Client: The target is a DUF4878 domain-containing protein from Anaerobiospirillum: MPKLKTWLAAGVLGSAALLLSACGGSEKPEDVAVQFSKYVYEGKSDKMLELIDTGKLSSDEKAVLDGKLKIAMESVKGEVEKNGGCKEVVSTGVTGECKDEGGVCTVKLKTTFGNGETEDGEVKIVNVGGEYKVSF

The starting nanobody is: DVQLQESGGGLVQAGGSLRLSCAASGSVDDFAIMGWWRQAPGKEREFVARIILFTFTGLADSVKGRFTISIDSAENTLALQMNRLKPEDTAVYYCFAANSDEYWGQGTQVTVSS

Predicted structure:
């Protein structure tokens, strides 16, 4: 029965192992910063919360943070729409060091809008247990 | 009711620097977003810089590499460091902040002479 056992076990193990490895090994602080700024301009507050370091926040503090994220998105919405939406966000550099646990770095960004206007920006990133999260 | 008050404006030679400060009557930690806008004579008010949640900054292309926005929670202030100033930076600079409401300062004049 090694053929039947191997096929069933390989299918389950292969899928689970590949998913876990892909999730854990490929993200850089630059990728998190770029994705976070895209979510701000796209108004995706739930996705933004997934990228923020909230591990030390109470449920009440998380609710306040969620409310602030919605206010921030609404505040920038008019300007983003006037400029034709977010077309591209790229990292242009990193300062500081966040490869070790608790390390903080700053990712520099350039946003291009649909009308060709640009903005420079920065996002702080922290290393939490080998994952990169937006820090505030 | 929140009040915002700018300071640090004035007259400066081209190539010089100024640091604007904005004091809030409430805690700066309570705002989701703070920023700086400016208005030159005969022009509409334009975006200069913003910071969201102390972490995510944005700067207008016209000021990139020259201006820096920061929040100091201990001093309870928003700051705009303006370096390598040009005559076209001449404007009234307004502090902006938002929670459930939007707040604007009275403005501070910055004049850059050639």
């Amino acid at each position: 029965m090694p053929k039947l056992k191997t096929w069933l076990a390989a299918g389950v193990l292969g899928s689970a192992a590949l998913l876990l490895s892909a999730c854990g090994g490929s993200e850089k602080p630059e990728d998190v910063a770029v994705q976070f700024s895209k979510y701000v301009y796209e108004g995706k507050s739930d996705k933004m919360l997934e990228l923020i370091d909230t591990g030390k926040l109470s449920s009440d503090e998380k609710a306040v943070l969620d409310g602030k994220l919605k206010i921030a998105m609404e505040s920038v919405k008019g300007e983003v729409e006037k400029n034709g939406g977010c077309k591209e966000v790229v990292s242009t550099g990193v300062t500081g060091e966040c490869k070790d646990e608790g390390g903080v770095c700053t990712v520099k960004l350039k946003t291009t809008f649909g009308n060709g206007e640009t903005e420079d920006g920065e996002v702080k990133i922290v290393n939490v247990g080998g994952e990169y999260k937006v820090s505030f | 009711d929140v009040q915002l008050q700018e300071s640090g404006g004035g007259l400066v030679q081209a190539g010089g620097s100024l640091r604007l400060s904005c004091a809030a009557s409430g805690s700066v930690d309570d705002f989701a977003i703070m920023g700086w806008w400016r208005q030159a004579p005969g022009k509409e008010r334009e975006f200069v810089a913003r910071i969201i949640l102390f972490t995510f900054t944005g700067l207008a292309d016209s000021v990139k590499g020259r201006f820096t926005i920061s929040i100091d929670s201990a001093e309870n202030t928003l700051a705009l460091q303006m370096n390598r100033l040009k005559p076209e930076d001449t404007a009234v600079y307004y502090c902006f902040a938002a929670n459930s409401d939007e707040y604007w300062g009275q403005g501070t004049q910055v004049t850059v002479s050639s």

How does it sit?

Consultant: Every structure and binding outcome here is computed, not measured. Numbering is sequential along each chain. The binder's CDR2 supplies most of the interface: F56 sits in a pocket of target F36, S37, V40, Y41 and V123, while T57 and L59 pair backbones with the target strand at E122 and D120. CDR1 leans on the target helix around K68 and A72. Mutations are always the binder's, and the residues they contact are the target's.

Client: The first design has A32M and T55E. A32 rests on K68, I71 and A72; T55 touches F136 and hydrogen-bonds to the K124 and S135 backbone. Is that bad news for binding?

Consultant: Yes, predicted binding suffers. E55 trades those hydrogen bonds for a salt bridge to K124, M32 swaps I71 for L69, and binder D29 loses its bond to K68. Either mutation could be responsible.

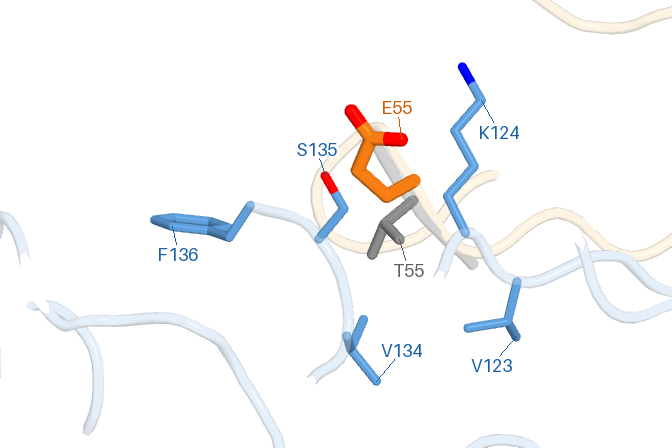
T55E near target K124, S135 and F136, with the old side chain gray, the new one orange and target residues blue. These views use one predicted model apiece and draw its polar contacts as dashes; the description keeps to bonds found in a majority of the models.

Client: Will the target be bound less tightly after A32I, on that helix, and F56N, in the pocket?

Consultant: Yes, less tightly, by prediction. I32 also swaps I71 for L69, while N56 keeps only F36 and V123. A small polar side chain probably underfills the pocket.

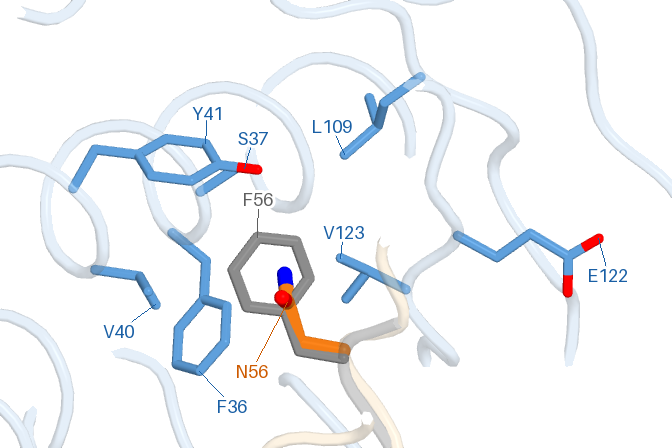
F56N with target F36, Y41 and V123.

Client: A32V changes the same helix contact, and N99F replaces a CDR3 residue grazing I71. Would binding differ from the baseline?

Consultant: No, it is predicted to be essentially the same, so the baseline stays. V32 keeps K68 and A72, and F99 only skims the helix, apparently adding little.

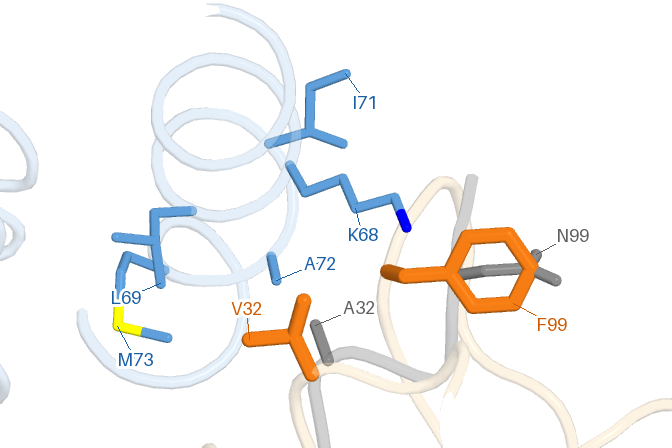
A32V and N99F beside target K68, I71 and A72.

Client: T55I replaces the hydrogen-bonding threonine, and G58P a glycine brushing E119 through G121. Might this design bind more poorly?

Consultant: Yes, poorer binding is expected. I55 reaches a hydrophobic patch of target F36, I52 and F136, but binder F56 loses F36. Proline may strain the paired backbone, though its effect isn't isolated.

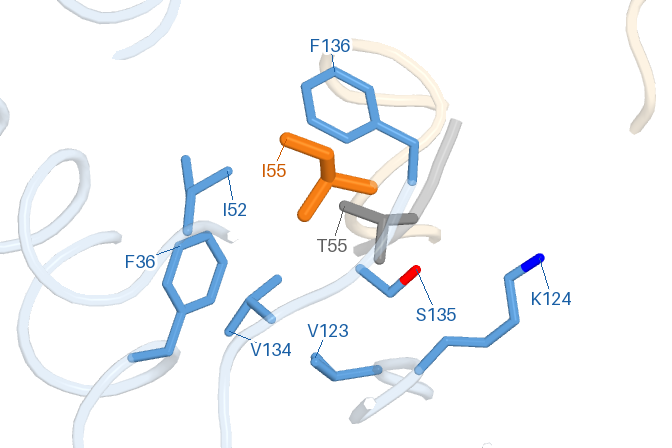
T55I with target F36, I52 and F136.

Client: Now F54W, T57S and F96Y. F54 grazes K124, T57 bonds to E122, and F96 grazes S75. Bad news?

Consultant: Yes, modelled binding drops, although W54 gains K68 and F136 and Y96 hydrogen-bonds to S75. S57 loses one bond to E122 and binder I52 leaves A72, but these contacts don't clearly explain the drop.

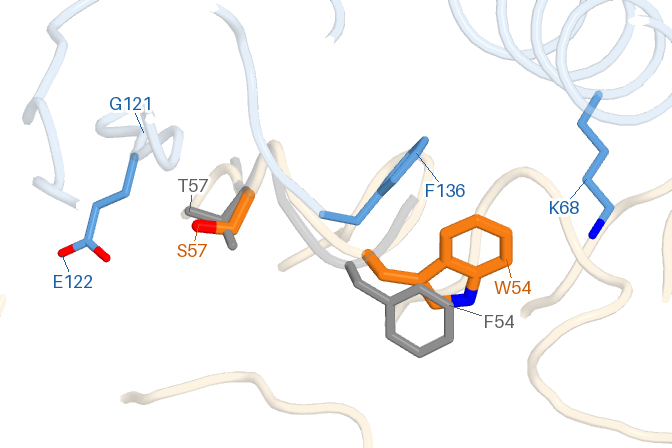
T57S and F54W with target K68, E122 and F136.

Client: T55V, F56Y and T57I change the residues facing S135, the pocket and E122. Will the grip loosen?

Consultant: No, it is predicted to tighten, and this becomes the baseline. Y56 keeps the ring's packing and adds hydrogen bonds to S37 and Y41. V55 settles against target F36, I52, V134 and F136, while I57 preserves the backbone pairing. Both the hydroxyl and the extra hydrophobic contact plausibly help.

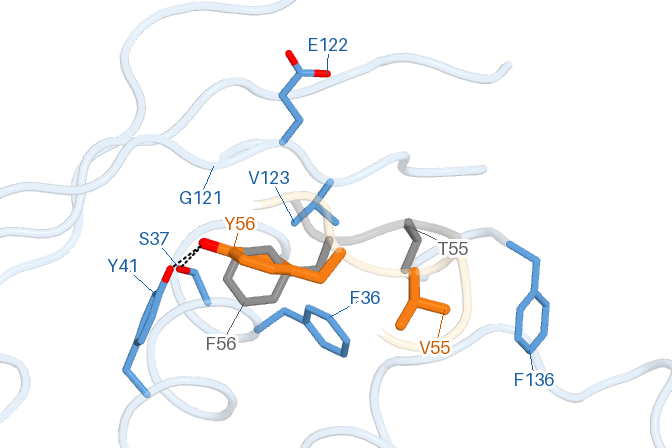
F56Y and T55V with target F36, S37, Y41 and F136.

Client: D29 bonds to K68 through the backbone, R50 forms salt bridges with E79 and E119, and F96 brushes S75. Would D29L, R50H and F96Y bind any differently from the new baseline?

Consultant: Yes, far more weakly in the prediction. No reliable binding arrangement emerges, so contacts can't explain it. Losing arginine's charge beside two glutamates is one suspect.

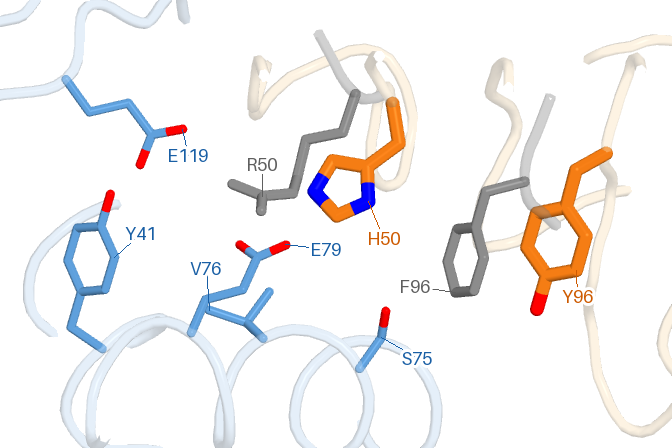
R50H and F96Y with target S75, E79 and E119.

Client: L53 lies on K68 and L69, Y56 fills the pocket, and G58 skirts the strand. Might L53P, Y56R and G58D bind more poorly?

Consultant: Yes, much poorer binding is expected. P53 loses the helix, and D58 puts negative charge beside E119. R56 still hydrogen-bonds to S37 and Y41 but packs less, suggesting those bonds alone aren't enough.

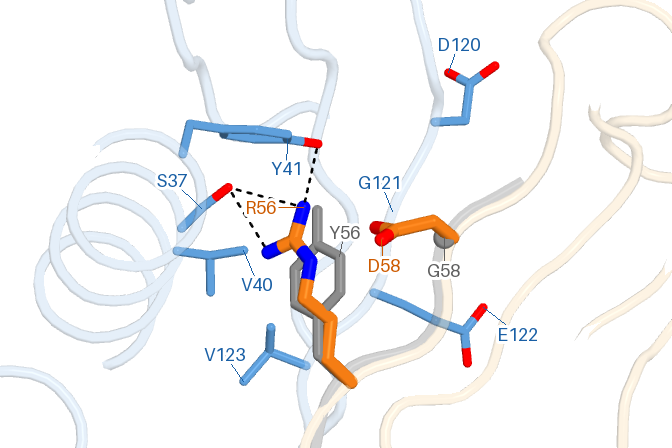
Y56R and G58D with target S37, Y41 and D120.

Client: Are I33V, Y56E and F96Y bad news? Besides the pocket tyrosine, they change two residues lightly touching the helix around S75.

Consultant: Yes, predicted binding suffers badly. V33 and Y96 gain helix contacts, but E56 retains only V123 and a bond to S37. Burying a charge in place of the ring is probably costly.

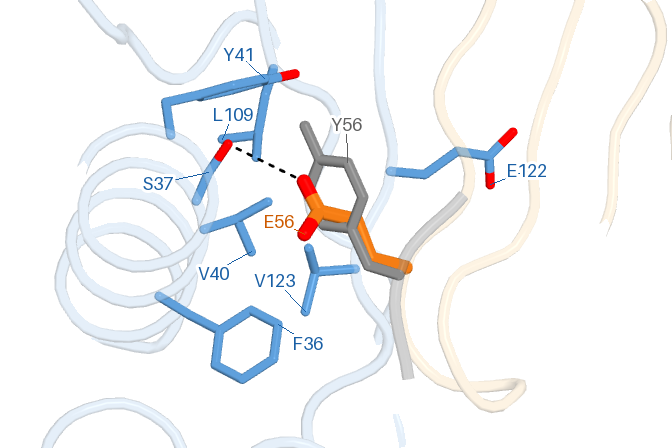
Y56E with target F36, S37 and V123.

Client: F54V changes a residue skimming S135 and F136, and Y56M changes the pocket residue. Will the target be held less tightly?

Consultant: Yes, less tightly, as modelled. V54 remains marginal. M56 touches the same pocket walls without the hydrogen bonds, so hydrophobic filling seems only a partial substitute.

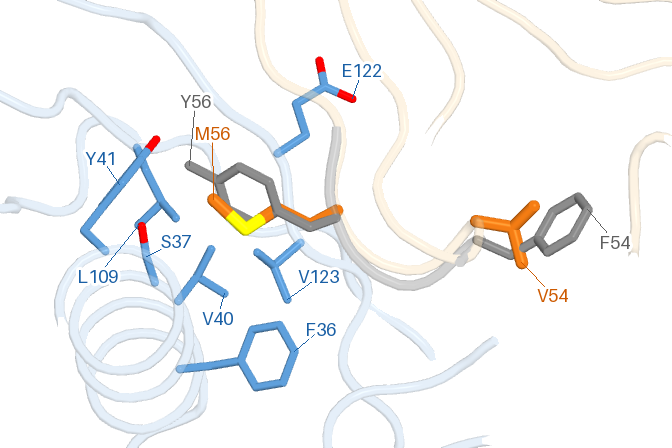
Y56M and F54V with target S37, V40 and Y41.

Client: R50 pairs with E79 and E119, and V55 sits on the hydrophobic patch. Would R50W and V55W change binding?

Consultant: Yes, it is predicted to be far weaker. W55 touches the same residues as valine, while W50 lies against V76 and E79 and hydrogen-bonds to E119. The lost salt bridges may matter, as may crowding from two bulky rings.

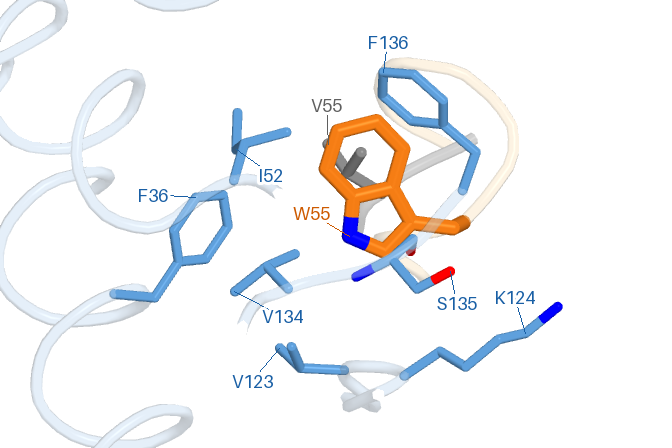
V55W with target F36, I52, V134 and F136.

Client: D30 grazes K68, Y56 occupies the pocket, and A98 grazes S75. Might the design with D30S, Y56S and A98T bind more poorly?

Consultant: Yes, computed binding is far poorer. S30 has no stable contact, T98 still only grazes S75, and S56 merely brushes E122. The emptied pocket is the likeliest cause.

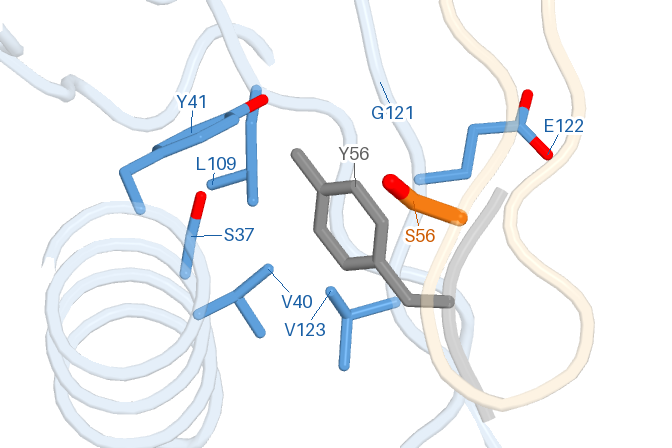
Y56S with target S37, Y41 and E122.

Client: V55T restores threonine beside the hydrophobic patch, and Y56V replaces the ring bonded to S37 and Y41. Is that bad news?

Consultant: Yes, predicted binding falls sharply. T55 regains its bond to the S135 backbone but keeps only F136 of the patch, and V56 contacts only F36. Both sites probably end up underfilled.

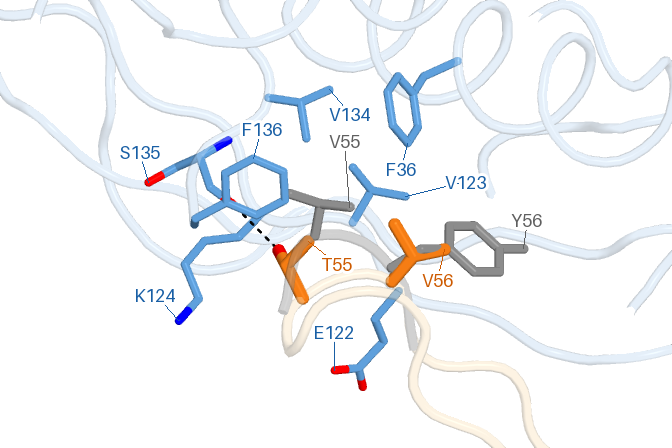
Y56V and V55T with target F36, S135 and F136.

Client: D29 bonds to K68, I33 skims A72, S75 and V76, and G58 brushes the strand. Will the target be bound less tightly after D29Q, I33F and G58E?

Consultant: Yes, much less tightly in the prediction, with no dependable structure to explain why. F33 might crowd the helix, or E58 might be repelled by target E119 and D120.

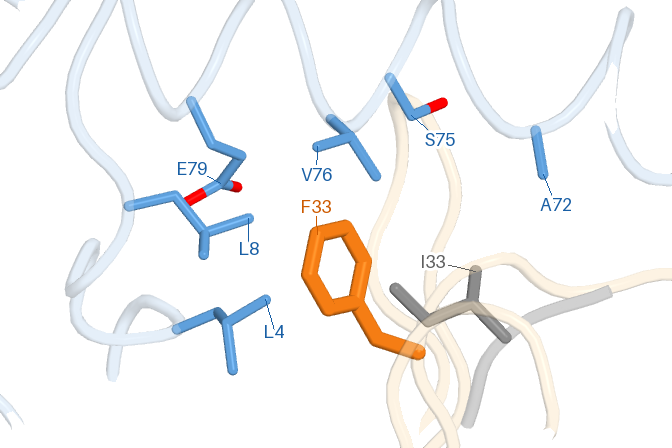
I33F with target A72, S75 and V76.

Client: Binder I52 rests on M73, and N99 grazes I71. Would I52R and N99D make a difference?

Consultant: Yes, modelled binding is far weaker. R52 forms salt bridges with E79 and E119, and D99 makes a backbone hydrogen bond to S75. But the binder shifts: its A32 leaves K68 and I71, and its F47 leaves E119. The new bonds seem to come at the expense of the overall fit.

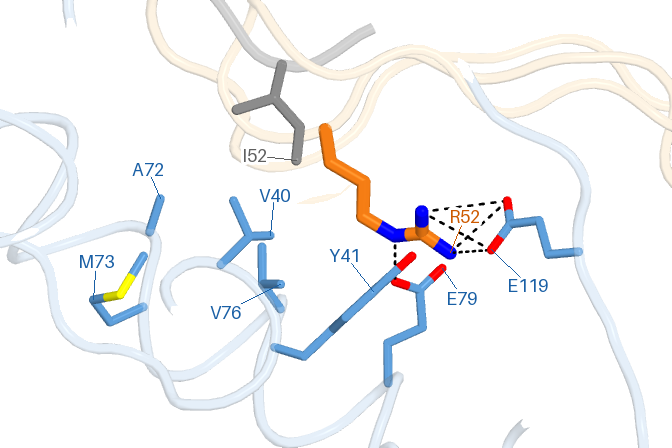
I52R with target M73, E79 and E119.

Client: V55L changes the residue on the hydrophobic patch, and A98V one that just reaches S75. Might this design bind more poorly?

Consultant: No, it is expected to bind better, and it becomes the baseline. L55 keeps target F36, I52 and F136, though not V134. V98 now rests against S75, and binder I33 gains A72. Slightly larger hydrophobic side chains may fit more snugly, but neither mutation can be credited alone.

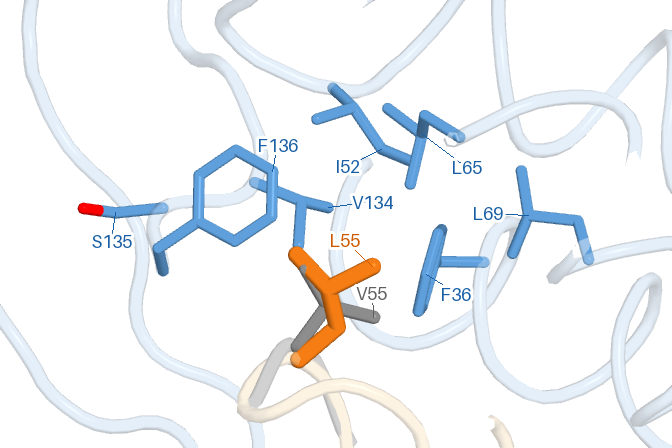
V55L with target F36, I52 and F136.

Client: In this baseline R50 pairs with E119, Y56 bonds to S37 and Y41, and I57 pairs backbones with E122. Are R50Q, Y56F and I57L bad news?

Consultant: Yes, predicted binding suffers. L57 keeps the pairing, but Q50 has no lasting contact, and F56 fills the pocket without hydrogen bonds. Losing the charge, the hydroxyl or both probably accounts for it.

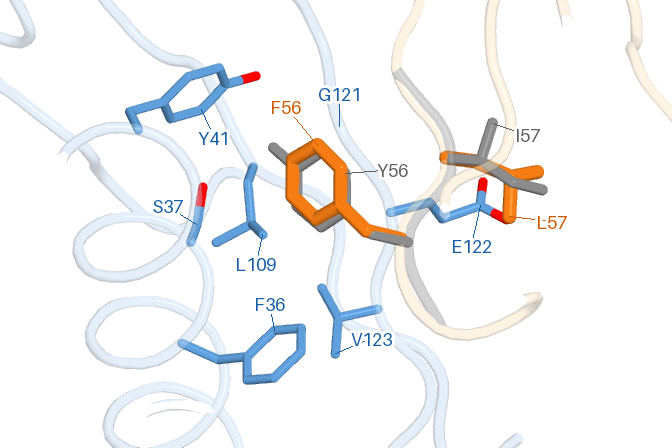
Y56F and I57L with target S37, Y41 and E122.

Client: A32 lies on K68, I71 and A72, I57 sits opposite E122, and E102 skims S75. Will the grip loosen after A32D, I57R and E102L?

Consultant: Yes, it is predicted to loosen. D32 adds a salt bridge to K68, R57 keeps the pairing, and L102 makes no stable contact. Binder Y56 loses F36 and V40, so poorer seating in the pocket may outweigh the new bridge.

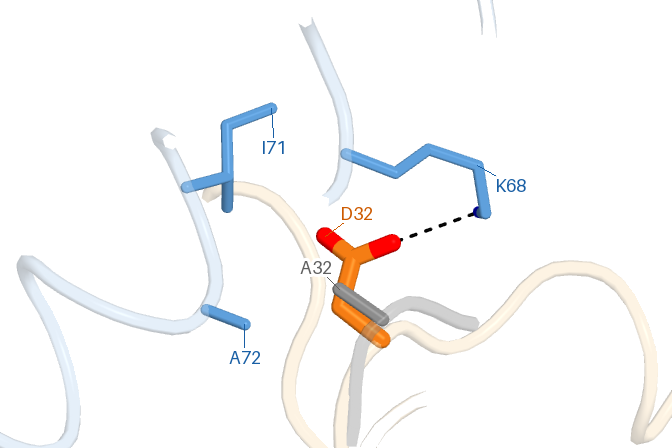
A32D with target K68, I71 and A72.

Client: Which design comes out best overall?

Consultant: The one carrying T55L, F56Y, T57I and A98V, predicted to bind far better than the start, with a confidently modelled interface: DVQLQESGGGLVQAGGSLRLSCAASGSVDDFAIMGWWRQAPGKEREFVARIILFLYIGLADSVKGRFTISIDSAENTLALQMNRLKPEDTAVYYCFAVNSDEYWGQGTQVTVSS

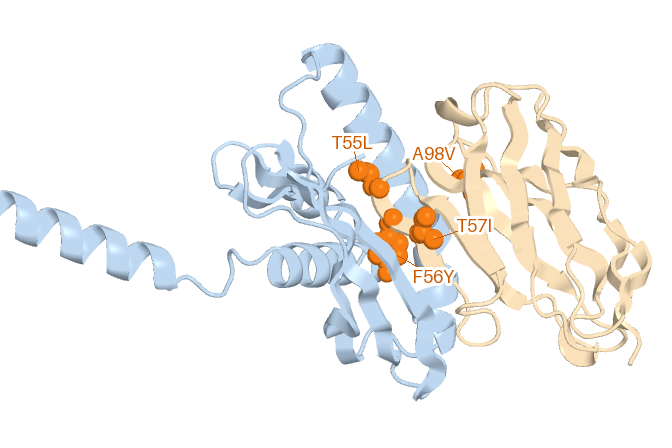
The whole final complex, with the target pale blue, the binder pale orange and the side chains that differ from the start as orange spheres.

Client: So what does this target want from a binder?

Consultant: The predictions favor an interface carried by CDR2. They favor tyrosine at binder position 56, filling the pocket and bonding to target S37 and Y41, and a medium hydrophobic side chain such as leucine or valine at 55, against target F36, I52 and F136. They also favor keeping the backbone pairing at 57 and 59, glycine between them, and arginine at 50 facing target E119. Along the target helix, the best design uses the nonpolar A32, I33, L53 and V98.

Since the mutations come in groups, individual preferences are inferences. With that caution, the predictions argue against small or charged residues at 56, proline or acids at 58, replacing R50, and adding salt bridges at the cost of existing packing.